User: The target is the type II toxin-antitoxin system MqsA family antitoxin from Bacillota: MDCFLCKGKLTESTTTYVADLGNIIVIVKNVPCHKCIQCGEESFSGTVVAQLERIVDQLRSTLTEIAVVNYDNRAA

The starting antibody Fv, with heavy (H:) and light (L:) chains each numbered sequentially, is: VH: QVQLVQSGAEVKKPGASVKVSCKAFGYDFKFLTIHWVRQAPGQGLEWVGIIRILFGIKRYAQKFQGRVTMTRDTSISTAYMELSRLRSDDTAVYYCARSANYVSNILASWGQGTMVTVSS VL: DIQMTQSPSSVSASVGDRVTIACQASQYIYNNLNWYQQRPGKAPQLLIYAASNLRSGVPSRFSGSGSGTDFTLTINSLQPEDFATYYCQQSRFYPLTFGGGTKLEIK

Predicted starting complex, target first:
Amino acid sequence: MDCFLCKGKLTESTTTYVADLGNIIVIVKNVPCHKCIQCGEESFSGTVVAQLERIVDQLRSTLTEIAVVNYDNRAA
Amino acid sequence: QVQLVQSGAEVKKPGASVKVSCKAFGYDFKFLTIHWVRQAPGQGLEWVGIIRILFGIKRYAQKFQGRVTMTRDTSISTAYMELSRLRSDDTAVYYCARSANYVSNILASWGQGTMVTVSS
Amino acid sequence: DIQMTQSPSSVSASVGDRVTIACQASQYIYNNLNWYQQRPGKAPQLLIYAASNLRSGVPSRFSGSGSGTDFTLTINSLQPEDFATYYCQQSRFYPLTFGGGTKLEIK
Repeated sequence: MDCFLCKGKLTESTTTYVADLGNIIVIVKNVPCHKCIQCGEESFSGTVVAQLERIVDQLRSTLTEIAVVNYDNRAA
Repeated sequence: QVQLVQSGAEVKKPGASVKVSCKAFGYDFKFLTIHWVRQAPGQGLEWVGIIRILFGIKRYAQKFQGRVTMTRDTSISTAYMELSRLRSDDTAVYYCARSANYVSNILASWGQGTMVTVSS
Repeated sequence: DIQMTQSPSSVSASVGDRVTIACQASQYIYNNLNWYQQRPGKAPQLLIYAASNLRSGVPSRFSGSGSGTDFTLTINSLQPEDFATYYCQQSRFYPLTFGGGTKLEIK
């Protein structure tokens, strides 16, 4: 698989995902991704995207202004 | 490479609504993130909003909140932007653009633009 | 909202010249700064992302630098096809915001 922007090679990695929804900031730690070894851009599989969207959707209506969760909590 | 093809030019009267379409080719549409950006004649670029296709999660620039609606139809790989209660200063070219990845705000590929003219 | 201040608003230069365009963010955006080229009558196209990375297929005469709040696009050895308007865009915070643009005219 090649980087969409620079065509560099991808390697498996993890990253911290941040979504600012206005009323809440959601931070998801240890998100699986592929990272371009040439430019550092990160990409996510469809499975990871779906899980990120579920996590964000579940948190967006909470009374908390900031939520920090770990991606791996969902796998346990 | 993703190709984004937009609907044709529209002429509207003040108070009407317009719905611009953006059809994606070459990639799995449901995993895209689509931004909408407009450009008034002779002016710069202005971000209108974003839709994450998979669950339809949306965010709009505050000045458009209440007048813009972004939707999608995954069965035909098409995103939509509808702007209501049009006024003359909404006259602009409206672009759709896909992000570099689902969570990125880098506008990697752009549609050809749709001219919307609002005049009496 | 983050204000993006782009300078100059226009520049006229000859083929072969080196042109530098500046972009300042009103808040720290780290390296979350992208550059777009818009030729007359065309959609913008991504040139540079994350301050300094060239999009695949972009000529090496284009380069980007900077971090934090101050960013620069440089075109070395200007070519006739580089006649266009250039926009910076911050991608760190919503709403996404663009610089006012720099129109590059070839003498």

Model: Every structure and binding effect discussed here is computed rather than measured.

User: Is H:F55D expected to enhance or reduce affinity?

Model: It is expected to reduce it. H:F55, in CDR-H2, rests against the target's helical E53 and R54. Aspartate removes the ring and may bring a negative charge near E53, though the mutant has no reliable pose to confirm this.

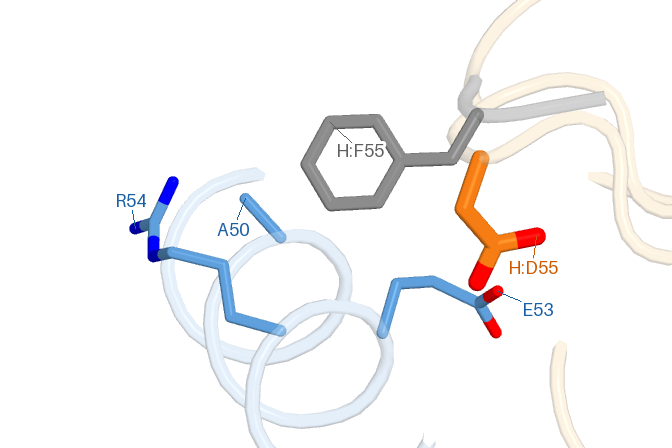
H:F55D beside target A50, E53 and R54, with the old side chain gray, the new one orange and target residues blue. Dashes in these pictures mark polar contacts in a single prediction; the text follows the consensus of the predictions, so the two can differ.

User: How does predicted affinity change with H:Y102R plus H:A108F?

Model: It falls. In CDR-H3, H:Y102 contacts target V49 and E53, while H:A108 meets target F4. Neither replacement can be placed with confidence. Losing an aromatic ring or crowding F4 could each be responsible.

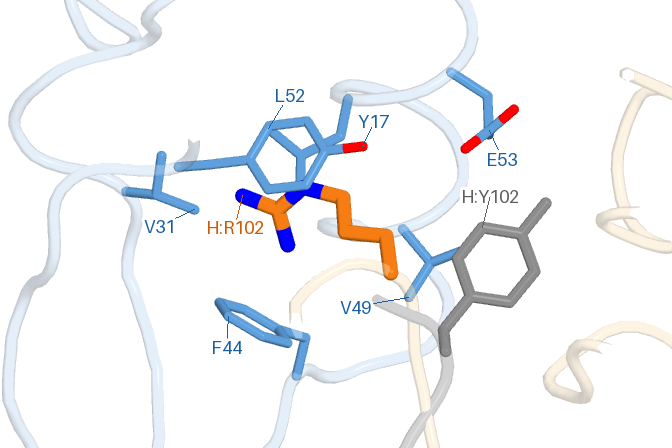
H:Y102R among target Y17, F44, V49, L52 and E53.

User: Is H:F31L with L:Y49R predicted to strengthen or weaken binding?

Model: It is predicted to weaken it. H:F31 in CDR-H1 touches target G46 and V49, and the framework residue L:Y49 covers target L5, C39 and E41. Arginine may suit that partly nonpolar patch poorly, but the pose is uncertain and the swaps' effects cannot be separated.

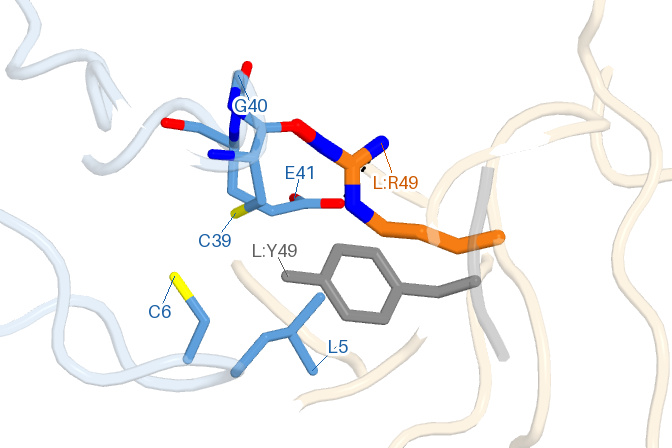
L:Y49R near target L5, C39 and E41.

User: Should H:V103D bind better or worse than the current lead?

Model: Better, by prediction, so it becomes the current lead. Aspartate sits against target Y17 and F44, as valine does. The gains appear in its CDR-H3 neighbours: H:N101 adds a hydrogen bond to target E41 and contact with S43, and H:Y102 reaches target Y17. The swap may help the loop settle.

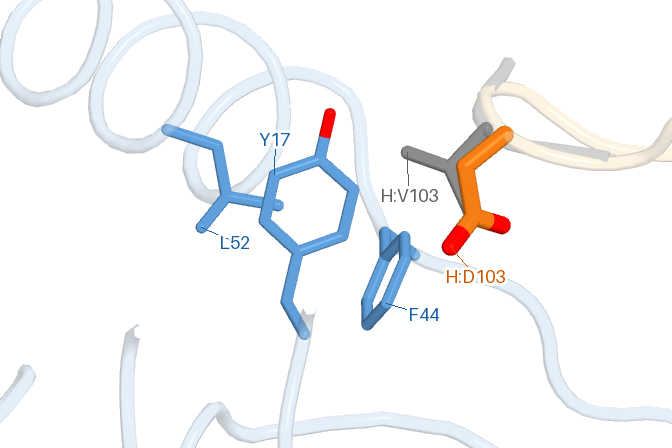
H:V103D beside target Y17, F44 and L52.

User: Is adding H:F31S and H:F55D expected to enhance or reduce affinity?

Model: It is expected to enhance it, and both swaps carry forward. Serine only grazes target V49, whereas phenylalanine contacts G46 and V49. Position H:55 trades contacts with target E53, R54 and D57 for a hydrogen bond to Y17 and a backbone hydrogen bond with R60.

The binder shifts. H:K30 gains a salt bridge to target E53, and H:R52 bonds to the backbone of target V18 instead of to Y17. H:L54 leaves target A50, and H:R59 loses its bond to target D20. Since H:F55D alone is unfavorable in the starting design, H:F31S is the likelier contributor, though it is not isolated here.

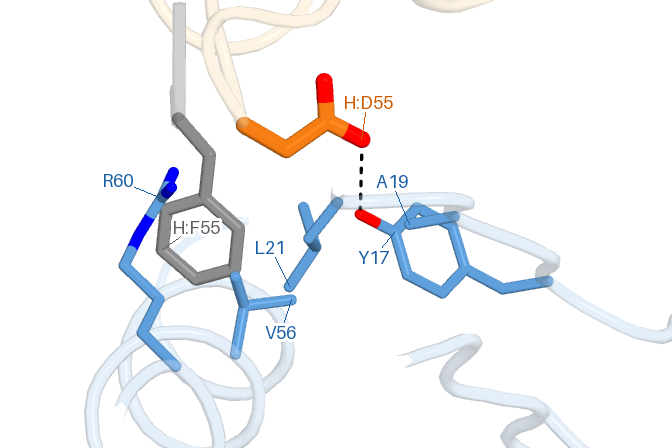
H:F55D near target Y17, L21, V56 and R60.

User: What happens to predicted affinity with H:S104H and H:S109Y?

Model: It falls sharply. These CDR-H3 serines just brush target E41 and F4, respectively. Larger rings might crowd the interface or distort the loop, but no dependable pose shows how.

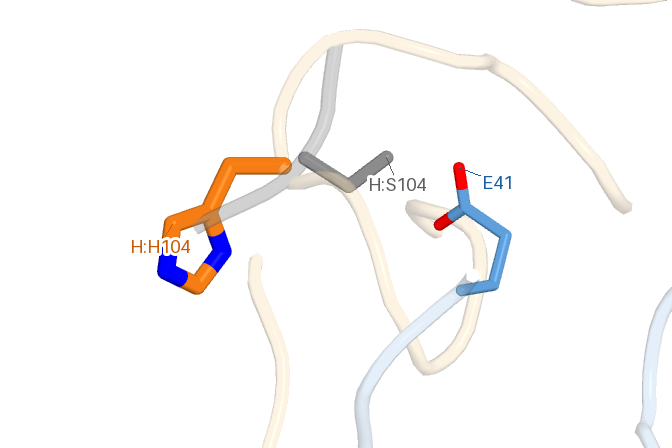
H:S104H beside target E41.

User: Are H:L54K and L:N53F together predicted to strengthen or weaken binding?

Model: They are predicted to weaken it greatly. H:L54 lies against target Y17, V49 and L52, while L:N53 in CDR-L2 skims target C39. Putting lysine's charge on that hydrophobic surface is a plausible cost, although the mutant's placement is unresolved and either swap could matter.

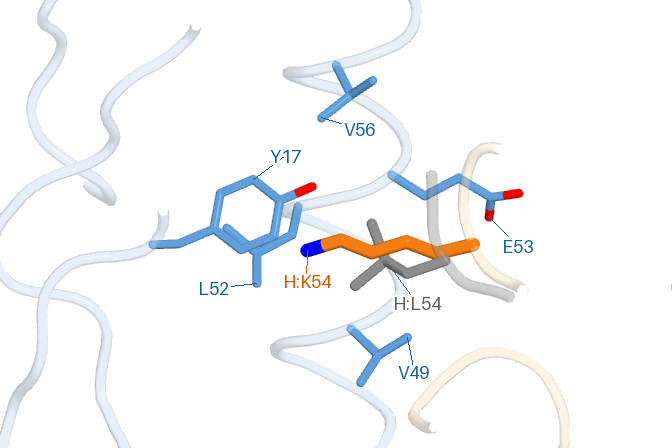
H:L54K among target Y17, V49, L52 and E53.

User: How should L:Y49W with L:R55L bind, compared with the current lead?

Model: Far worse, according to the prediction. Tryptophan keeps tyrosine's contacts with target L5 and C39, and leucine keeps arginine's with L5. H:I106 loses target L5, while H:K30 gains target V49 and H:N101 bonds to target E41. These modest changes do not explain so large a drop.

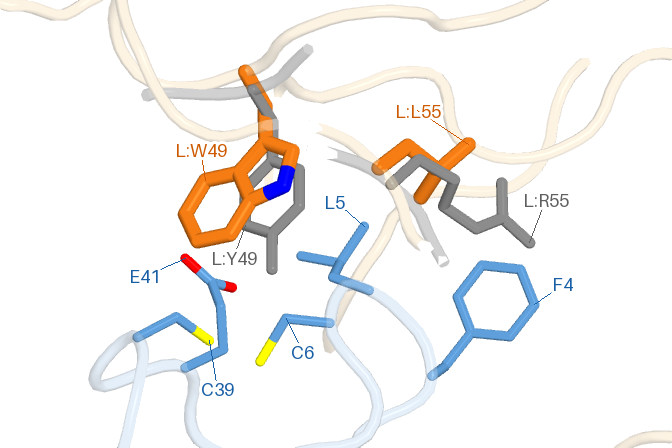
L:Y49W and L:R55L around target F4, L5, C39 and E41.

User: Is H:S31F expected to be affinity-enhancing or affinity-reducing?

Model: It is expected to be strongly reducing. Restoring phenylalanine where serine hardly reaches target V49 leaves no trustworthy pose. This single swap shows that serine is favored in this background, perhaps because the ring obstructs the shifted fit against the helix.

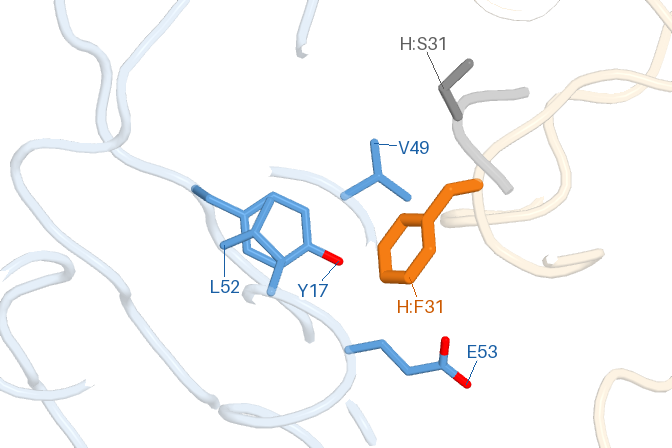
H:S31F near target Y17, V49, L52 and E53.

User: Describe the change in predicted affinity from H:A100T with H:S104K.

Model: Predicted affinity drops steeply. H:A100 nestles against target L5, and H:S104 lightly touches target E41. Lysine could in principle pair with E41, but neither new side chain is reliably placed. Both mutants that enlarge H:S104 fare badly, suggesting limited room, although each carries a second swap.

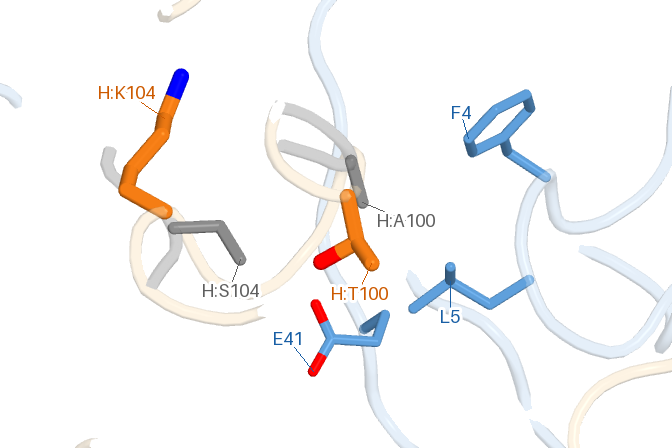
H:A100T and H:S104K beside target F4, L5 and E41.

User: Is H:D55F plus H:S109M predicted to strengthen or weaken binding?

Model: It is predicted to strengthen it greatly, making this the current lead. Position H:55 gives up its bonds to target Y17 and R60, lies along E53, R54 and D57, and makes a backbone hydrogen bond with E53. Methionine settles against target F4, which serine scarcely reaches.

The pose moves again. H:L54 regains target A50 and adds a backbone hydrogen bond with E53, which H:I57 now also touches. The H:K30 salt bridge and the H:R52 bond to target V18 disappear. Better nonpolar coverage may outweigh those losses, but neither swap can be credited alone.

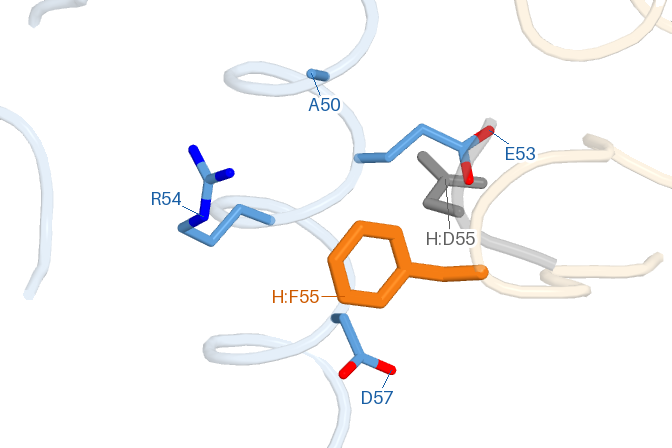
H:D55F beside target A50, E53, R54 and D57.

User: Should H:D28E with H:D103K bind better or worse than the current lead?

Model: Its predicted binding is far worse. H:D28 in CDR-H1 has no steady contact, and glutamate merely grazes target G46. H:D103 hydrogen-bonds to target Y17 and rests on it, whereas lysine bonds to T15 and the T16 backbone and forms a salt bridge with E42. The binder shifts, and H:L54 and H:F55 lose their backbone bonds with target E53. The new polar contacts apparently fail to compensate.

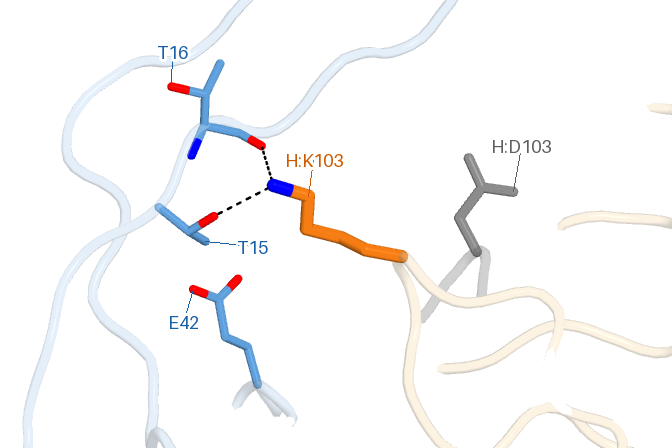
H:D103K near target T15, T16 and E42.

User: Is H:Y102V expected to enhance or reduce affinity?

Model: A large reduction is expected. Tyrosine spans target Y17, F44, V49, L52 and E53 and hydrogen-bonds to E53. Valine keeps only Y17 and F44, and the two CDR-H2 backbone bonds with E53 also go. It seems too short to bridge strand and helix, and it has no hydroxyl.

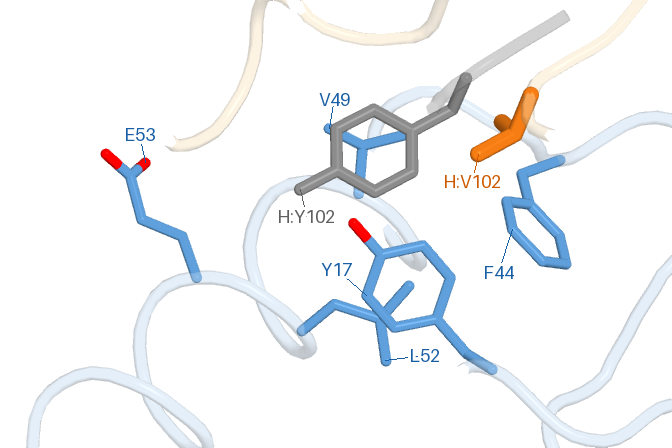
H:Y102V among target Y17, F44, V49, L52 and E53.

User: How does predicted affinity respond to H:R98M with H:N101A?

Model: It falls a long way. Methionine preserves arginine's contact with target F4. H:N101 hydrogen-bonds to target E41 and the E42 backbone and touches S43, while alanine only brushes E41 and E42. The pose shifts, again costing the CDR-H2 bonds with target E53. The missing amide is a likely cause, though H:R98M may contribute.

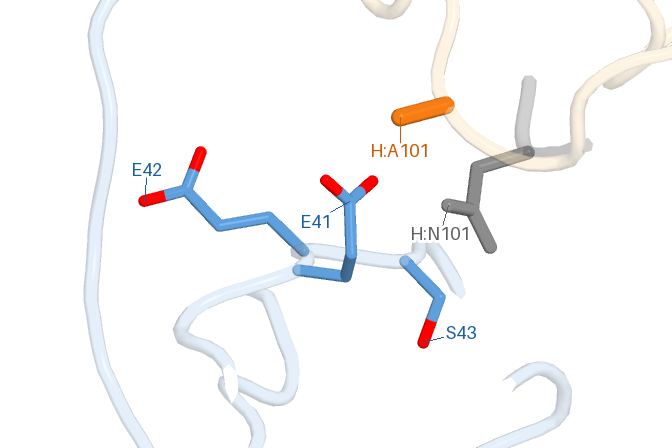
H:N101A beside target E41, E42 and S43.

User: Is H:N101R predicted to strengthen or weaken binding?

Model: It is predicted to weaken it severely, and no clear pose emerges. Target E41 and E42 are acidic, but asparagine's bond to E42 is with the backbone. A short amide's geometry probably matters more here than opposite charge.

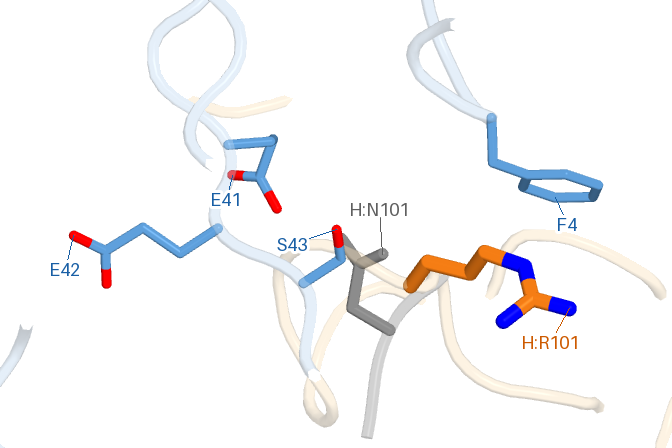
H:N101R near target F4, E41, E42 and S43.

User: Which design is best overall, and what does this target want?

Model: The best carries H:F31S, H:V103D and H:S109M, with H:F55 restored. Its modelled interface is confident, and it is predicted to bind far better than the start: VH: QVQLVQSGAEVKKPGASVKVSCKAFGYDFKSLTIHWVRQAPGQGLEWVGIIRILFGIKRYAQKFQGRVTMTRDTSISTAYMELSRLRSDDTAVYYCARSANYDSNILAMWGQGTMVTVSS VL: DIQMTQSPSSVSASVGDRVTIACQASQYIYNNLNWYQQRPGKAPQLLIYAASNLRSGVPSRFSGSGSGTDFTLTINSLQPEDFATYYCQQSRFYPLTFGGGTKLEIK

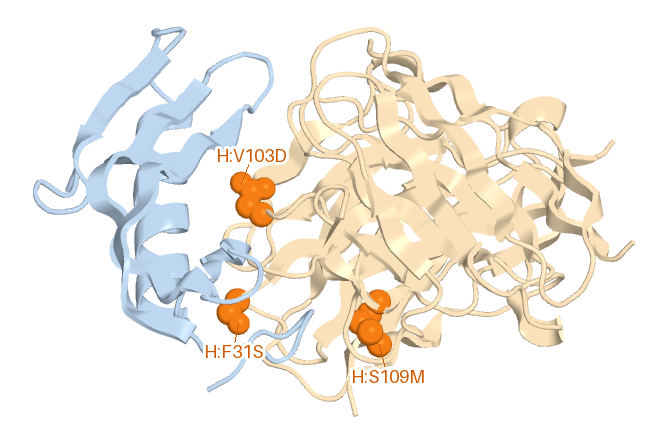
The final complex, with the target pale blue, the binder pale orange and side chains that differ from the start as orange spheres.

At the centre, the predictions favor a short amide at H:101 for the target's E41 to S43 strand, tyrosine at H:102 to reach from target Y17 to E53, and aspartate at H:103 beside Y17. Along the target's helix, they favor hydrophobic H:L54, H:F55 and H:I57, with a small serine at H:31. H:R59 adds a salt bridge to target D20.

Target F4 is covered by H:R98, H:A108 and H:M109, and target L5 by H:A100, H:I106 and L:Y49, with a backbone hydrogen bond from L:S56. Preferences here are less certain, because they rest on paired swaps or contacts alone.

The predictions argue most directly against phenylalanine at H:31, arginine at H:101 and valine at H:102. More tentatively, they disfavor lysine at H:54 or H:103 and added bulk at H:100, H:104 or H:108.